Nanobody edits against an Acidobacteriota helix-turn-helix protein

A methionine at the end of a helix, just before a short loop, marks this site on a DNA binding HTH domain-containing protein from an Acidobacteriota bacterium. Around it, oily side chains lie among charged ones. All structures and binding outcomes here are computed, not measured.

Target sequence: MRNRLEMIIAEMLEMGIRLPLARKDFEKAYLRLALEKNHGHRLATARSLGIHRNTLKNKLVKHRLSAISGNGKGRVRRAGEADSPRRKN

Starting nanobody: EVQLVESGGGLVQTGDSLRLSCAASGSSIEGLLAAWFRQAPGKQRELVARVEPDDSTNYADFAKVRFTISRDTAKQTVYLQMSSLRPEDTAVYYCAVLRAFQIYWGQGTQVTVSS

In silico complex, binder last:
Amino acid sequence: MRNRLEMIIAEMLEMGIRLPLARKDFEKAYLRLALEKNHGHRLATARSLGIHRNTLKNKLVKHRLSAISGNGKGRVRRAGEADSPRRKN
Amino acid sequence: EVQLVESGGGLVQTGDSLRLSCAASGSSIEGLLAAWFRQAPGKQRELVARVEPDDSTNYADFAKVRFTISRDTAKQTVYLQMSSLRPEDTAVYYCAVLRAFQIYWGQGTQVTVSS
């Protein structure tokens, strides 16, 4: 019986996905979800991942995730801001 | 997140050509690895062709001469052009895409090649 991760890997191997792409895609997904869990807060995300904030910064650039974090002005999104609806007239 | 819908299958005769389409929605397929697989009754699913993130292509041995995979990012569609079809090409053909460390599959389209 294969667990969920092994099932994904088996499909990737069947597809002929080579190790460099698999590693890149895994790391990108991991970083994106960690950033979401920490509400885009880079320092908190780096701490939760056990890496230095400069290491996280370099990885976010490498994976083109810097713009998605949304913290170009140094602000961290507060927990309540996600509840605000968008309005158009 | 990605939904894939295959089309273009059907009943054809030996020697005919078919073009299969895989329409993607939900997320862009630009720069993603995409592939076509097939599965005949009672057999294991097998790779037919894949297009790499850089748009280079790779084919199973049985497909190298007769099949061509391509991607149209503007239409968010992956194609499989099949020519010189044979009865042994009879199968359900599936589209697949790698995104966010997951493989997304379409529902499949039946291709039946009569003698």

Numbering runs sequentially along each chain, with no antibody scheme. The methionine is target M15. At the start, the binder's CDR3 residues L98, F101 and I103 gather around target M12, while framework F37 lies against target E14 and M15. Each trial is compared with the reference, the best design so far.

Trial 1 changes A to G at position 34 in CDR1 and R to P at position 50 in CDR2. Computed binding goes down. Binder A34 has no steady contact, R50 rests on target G16, and the variant has no reliable pose. Glycine and proline can both unsettle a strand, so either may be responsible.

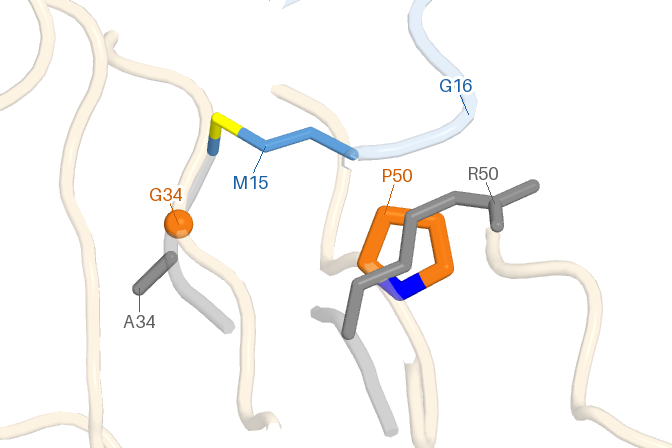
R to P at 50 and A to G at 34 near target M15 and G16, with old side chains gray, new ones orange and target residues blue. Dashes in these pictures mark polar contacts in a single prediction; the text goes by what most predictions agree on, which may be fewer bonds.

Trial 2 makes two CDR3 edits, A to I at position 96 and L to H at position 98. The pair is predicted to be harmful. Binder A96 only grazes target M15, while L98 lies against target M12, I17, L21 and D25. The variant cannot be placed confidently. Polar histidine may suit this mostly oily patch poorly, or isoleucine may crowd it.

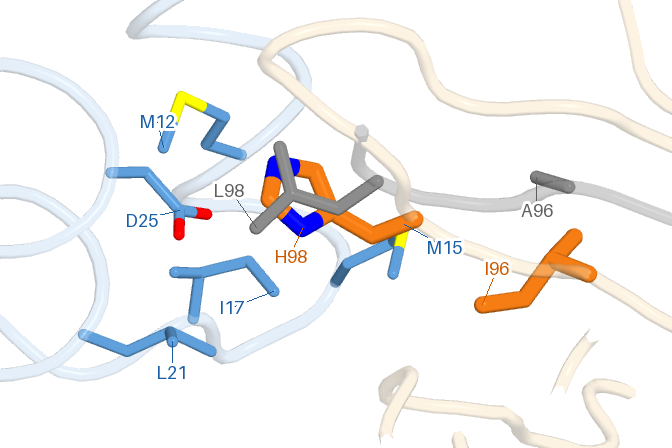
L to H at 98 and A to I at 96, with target M12, M15, I17, L21 and D25.

Trial 3 changes A to S at position 100 and I to V at position 103, both in CDR3. Computed binding goes up. Binder A100 offers a backbone hydrogen bond to target D25, whereas S100 hydrogen-bonds to target R32. The shorter V103 keeps target E11 and M15 but leaves M12, and binder L98 loses target L21. The new polar contact may help, though neither edit is tested alone. Both carry forward.

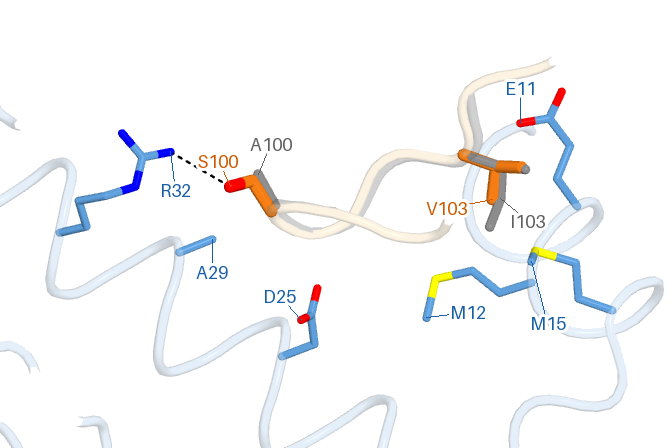
I to V at 103 and A to S at 100, the old binder laid onto the new pose, with target E11, M12, M15, D25, A29 and R32.

Trial 4 changes L to A at position 33 in CDR1, and the design is predicted to bind more tightly. The leucine presses on target M15, I17 and L21, which alanine only brushes. Binder L98 regains target L21, although binder W105 loses its hydrogen bond to target E11. The smaller residue may give L98 room to settle. This becomes the reference.

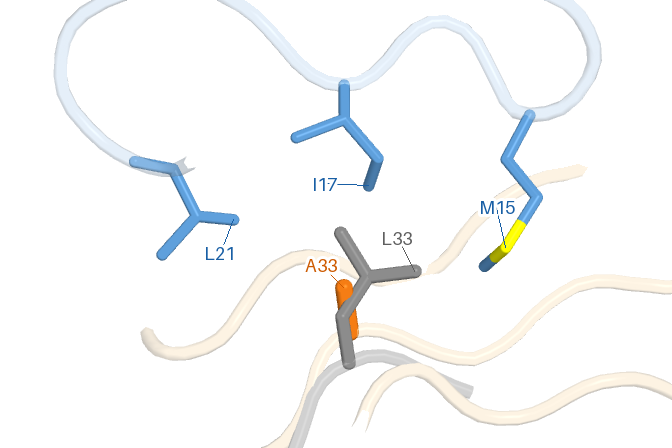
L to A at 33, with target M15, I17 and L21.

Trial 5 pairs R to M at position 50 with F to A at position 101 in CDR3. The result is much less likely to bind, by the model. In the reference, binder R50 hydrogen-bonds to the backbone of target M15 and rests on G16, despite the like charge of target R18 nearby. Binder F101 sits among target L5, I8, M12 and F26. No dependable pose remains. Losing the ring probably leaves a hydrophobic hollow, but methionine also gives up arginine's hydrogen bond.

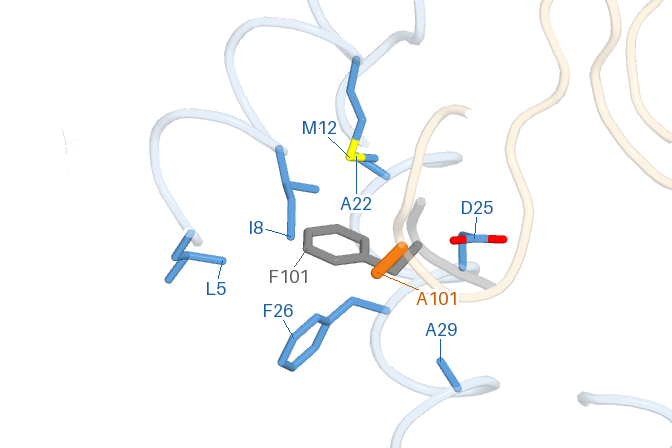
F to A at 101, with target L5, I8, M12, A22, D25, F26 and A29.

Trial 6, P to D at position 53 in CDR2, is expected to hurt. Aspartate keeps proline's contact with target L21 and adds a salt bridge to target K24. Binder R50 gains a hydrogen bond to the backbone of target G16, while binder L47 loses target M15. The new bonds may not repay the loss of that packing and of proline's rigidity.

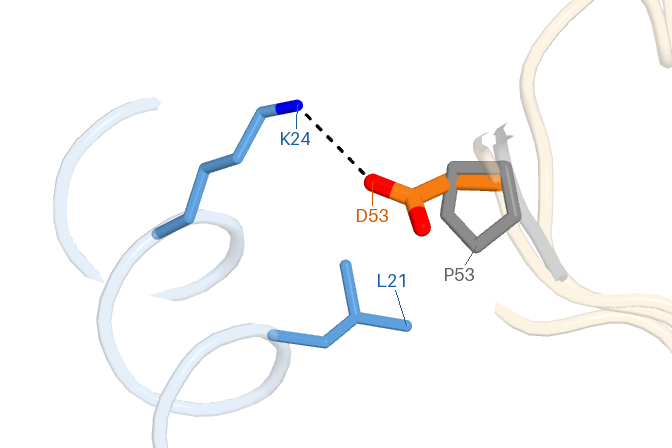
P to D at 53, the old binder laid onto the new pose, with target L21 and K24.

Trial 7 changes L to Y at position 98, and predicted binding weakens. Tyrosine keeps leucine's partners, reaches target M15 and hydrogen-bonds to target D25. Binder A96 also meets M15. However, binder L47 and R50 lose their holds on M15, and binder S100 loses the backbone bond to D25 that it has in the reference. The larger ring seems to displace its neighbours.

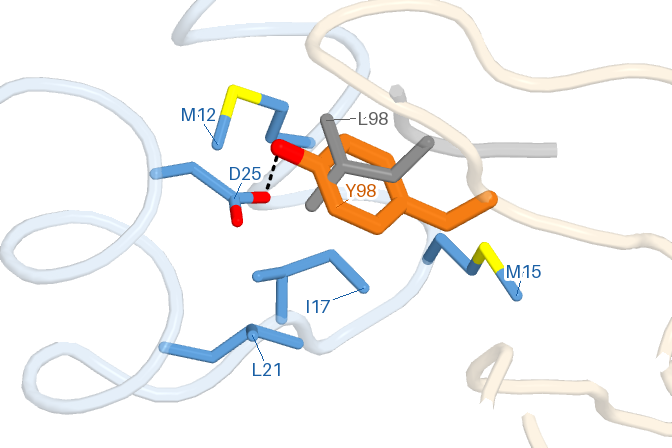
L to Y at 98, with target M12, M15, I17, L21 and D25.

Trial 8 changes A to D at position 35 in CDR1. Computed binding falls sharply. The alanine just reaches target M15, and with aspartate no convincing pose is found. A charge probably fits badly so close to this oily side chain.

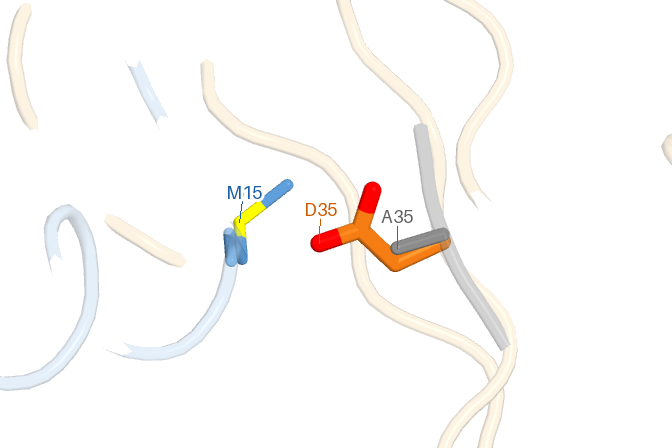
A to D at 35, the variant laid onto the earlier design's pose, with target M15.

Trial 9 combines A to P at position 34 with L to Y at position 98, and is predicted to be very harmful. Proline loses alanine's faint touch on target M15. Tyrosine again hydrogen-bonds to target D25, while binder L47 and R50 come away from target M15 and G16. Since tyrosine alone costs less, proline probably adds harm, perhaps by distorting the backbone.

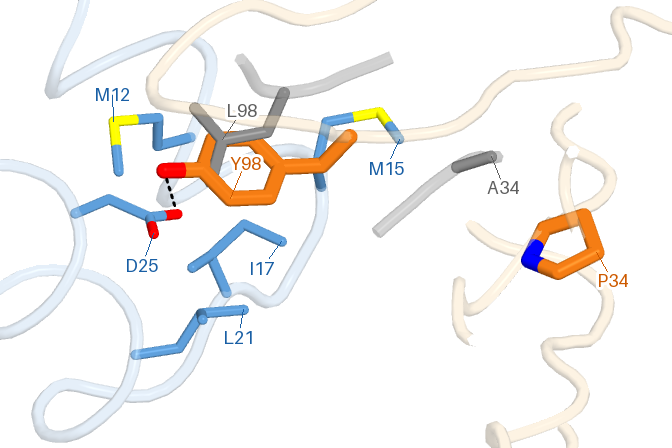
L to Y at 98 and A to P at 34, with target M12, M15, I17, L21 and D25.

Trial 10, S to N at position 100, leaves computed binding about the same. Asparagine keeps the backbone bond to target D25 and leans on target R32, and binder W105 recovers its bond to target E11. These additions bring no clear predicted benefit, so serine stays.

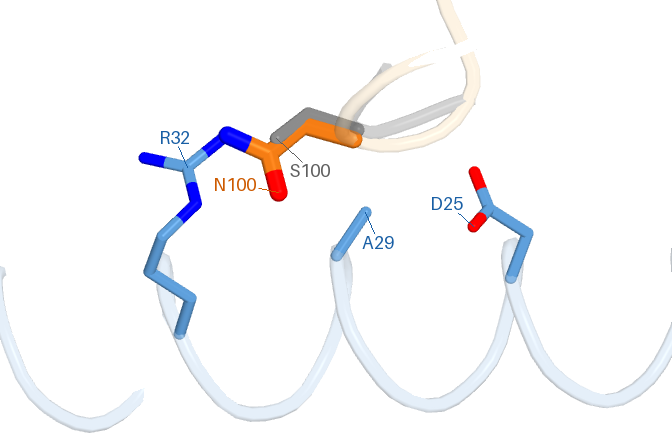
S to N at 100, with target D25, A29 and R32.

Trial 11, S to Q at position 100, is predicted to be harmless but no help. Glutamine retains the D25 bond, and both lies against target R32 and hydrogen-bonds to it. Binder W105 regains target E11, but binder V103 loses target M12, which it touches in the reference. A hydrogen bond to R32 does not appear sufficient for a gain. The reference stands.

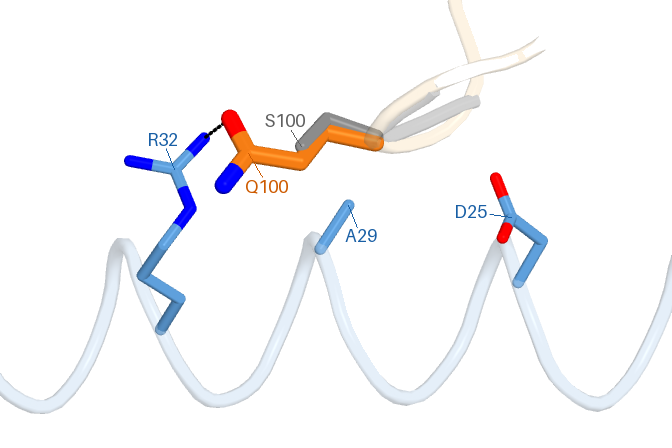
S to Q at 100, with target D25, A29 and R32.

Trial 12 changes A to S at position 33 and L to T at position 98. The design is predicted to bind far more weakly. Serine, like alanine, hardly meets the target. Threonine keeps target M12 and I17 but falls short of L21 and D25. Binder A96 gains target M15, while binder L47 and R50 lose packing on target M15 and G16. The shorter residue at 98 is the likelier cause, though it is not isolated.

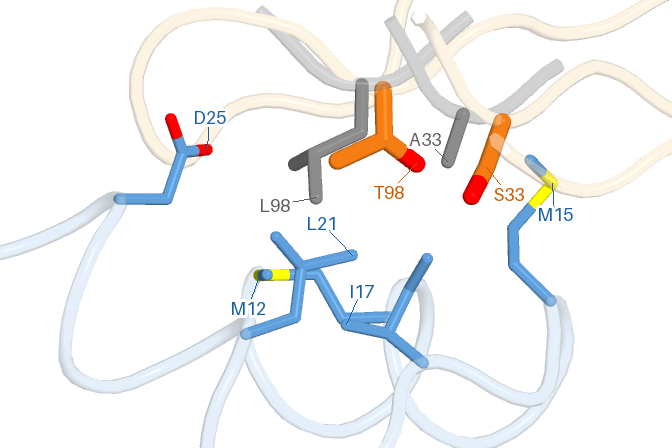
L to T at 98 and A to S at 33, with target M12, M15, I17, L21 and D25.

Trial 13 makes two CDR3 edits, R to S at position 99 and S to Y at position 100. Together they are expected to help. Position 99 only skims target D25 either way. Binder Y100 keeps the backbone bond to D25 and spreads over target K28, A29, R32 and L65. A ring can cover the nonpolar stems of lysine and arginine, which may explain the gain, though serine could contribute. Both edits enter the reference.

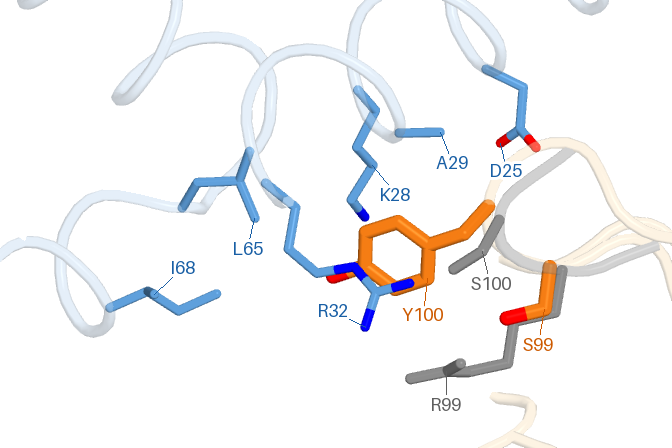
S to Y at 100 and R to S at 99, with target D25, K28, A29, R32, L65 and I68.

Trial 14 changes S to N at position 99 and Q to I at position 102 in CDR3. Computed binding drops steeply. Position 99 still scarcely meets target D25, and isoleucine packs against target I8, which glutamine only brushes. The contacts do not explain the loss.

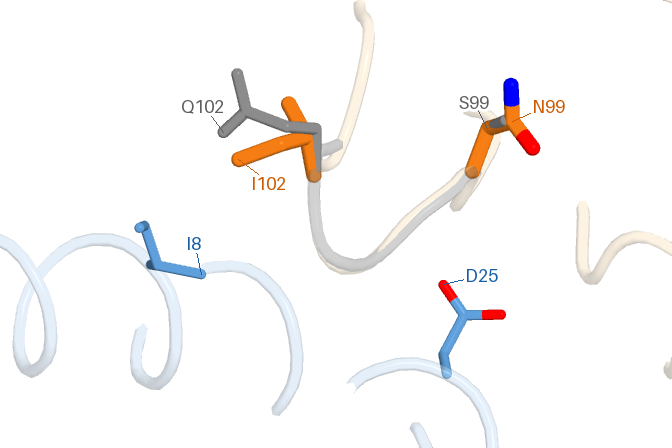
Q to I at 102 and S to N at 99, the old binder laid onto the new pose, with target I8 and D25.

Trial 15 changes S to Q at position 99 and Y to G at position 100, leaving a design far less likely to bind, by the model. Glutamine stays as marginal as serine. Glycine loses the ring's packing and the backbone bond, and only grazes target D25 and A29. Lost coverage and a floppier loop are plausible causes, though the edit at 99 may share the blame.

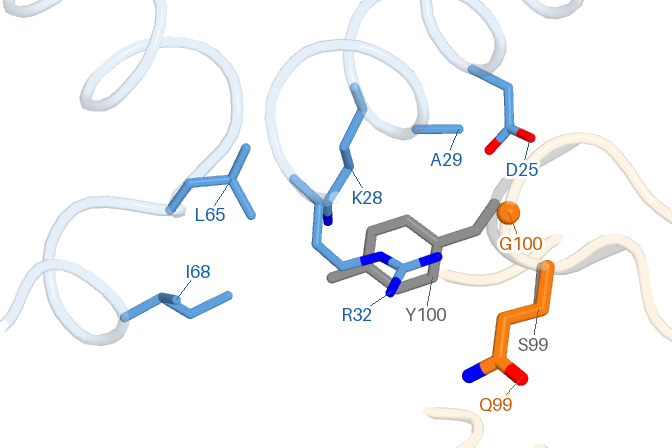
Y to G at 100 and S to Q at 99, with target D25, K28, A29, R32, L65 and I68.

Trial 16, L to I at position 98, is expected to hurt badly. Isoleucine keeps target M12, M15 and I17 but misses L21 and D25, and binder V103 loses target M12. The two residues are equal in size, so shape probably matters. Like threonine, isoleucine branches next to the backbone and fails to span the patch.

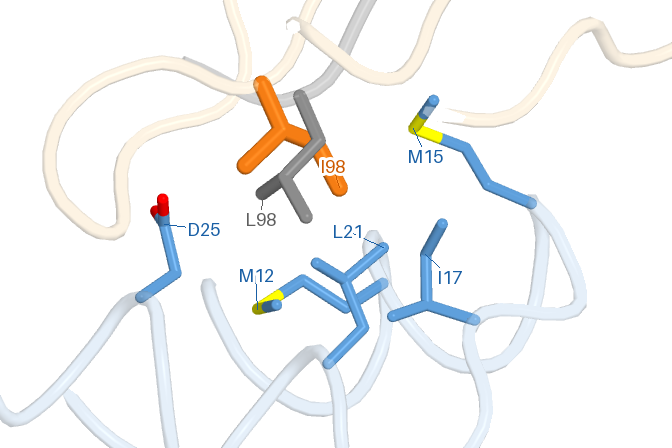
L to I at 98, with target M12, M15, I17, L21 and D25.

Trial 17 changes Y to F at position 100 and V to Y at position 103. Predicted binding is far weaker. In the reference, binder Y100 covers target K28, A29, R32 and L65, and V103 fits against target E11, M12 and M15. The variant has no trustworthy pose. Crowding at 103 seems a likelier cause than the missing hydroxyl at 100, but the two are not separated.

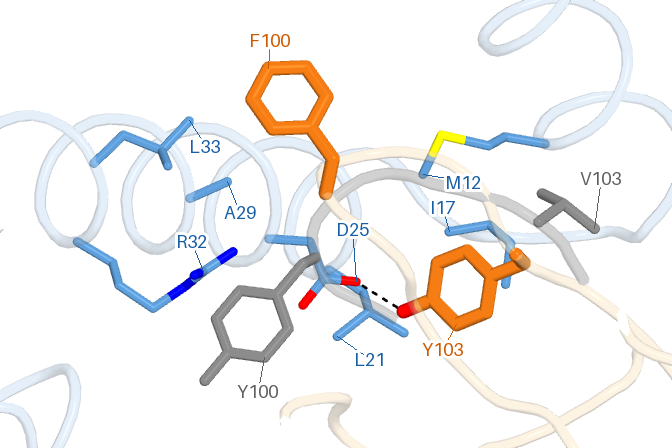
Y to F at 100 and V to Y at 103, with target M12, I17, L21, D25, A29, R32 and L33.

The best design is the one from trial 13. It differs from the start by L to A at position 33, R to S at position 99, A to Y at position 100 and I to V at position 103. It is predicted to bind far more tightly than the start, and its modelled interface is confident.

Final nanobody: EVQLVESGGGLVQTGDSLRLSCAASGSSIEGLAAAWFRQAPGKQRELVARVEPDDSTNYADFAKVRFTISRDTAKQTVYLQMSSLRPEDTAVYYCAVLSYFQVYWGQGTQVTVSS

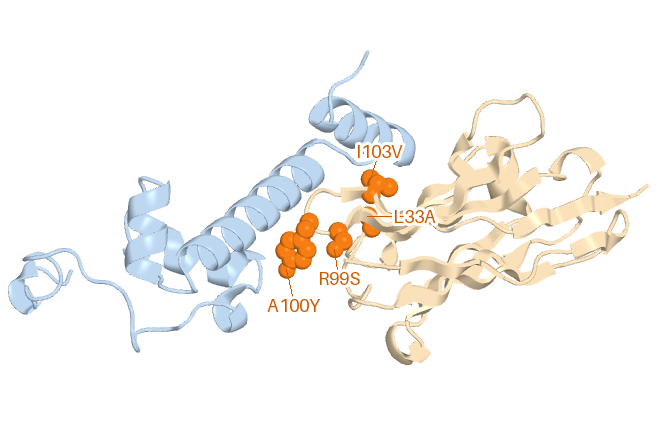
The whole final complex, target pale blue and binder pale orange, with side chains that differ from the start as orange spheres.

The predictions favor a closely fitted hydrophobic centre from CDR3. Binder position 98 wants leucine, spanning target M12, M15, I17, L21 and D25. The best design has the F101 ring against target L5, I8, M12 and F26, the Y100 ring over target K28, A29, R32 and L65, and a compact V103 beside target E11, M12 and M15. The backbones of binder 100 and 101 both hydrogen-bond to target D25.

Around that centre, the predictions favor a small residue at binder 33, proline at 53 and keeping target M15 enclosed by binder F37, L47 and R50. Binder R45 pairs with target E14 and W105 with target E11, although neither is tested by an edit. The changes to avoid, by the model, are a bulkier or beta-branched residue at binder 98, aspartate at 35, probably proline at 34, and new polar bonds that come at the cost of packing around target M15.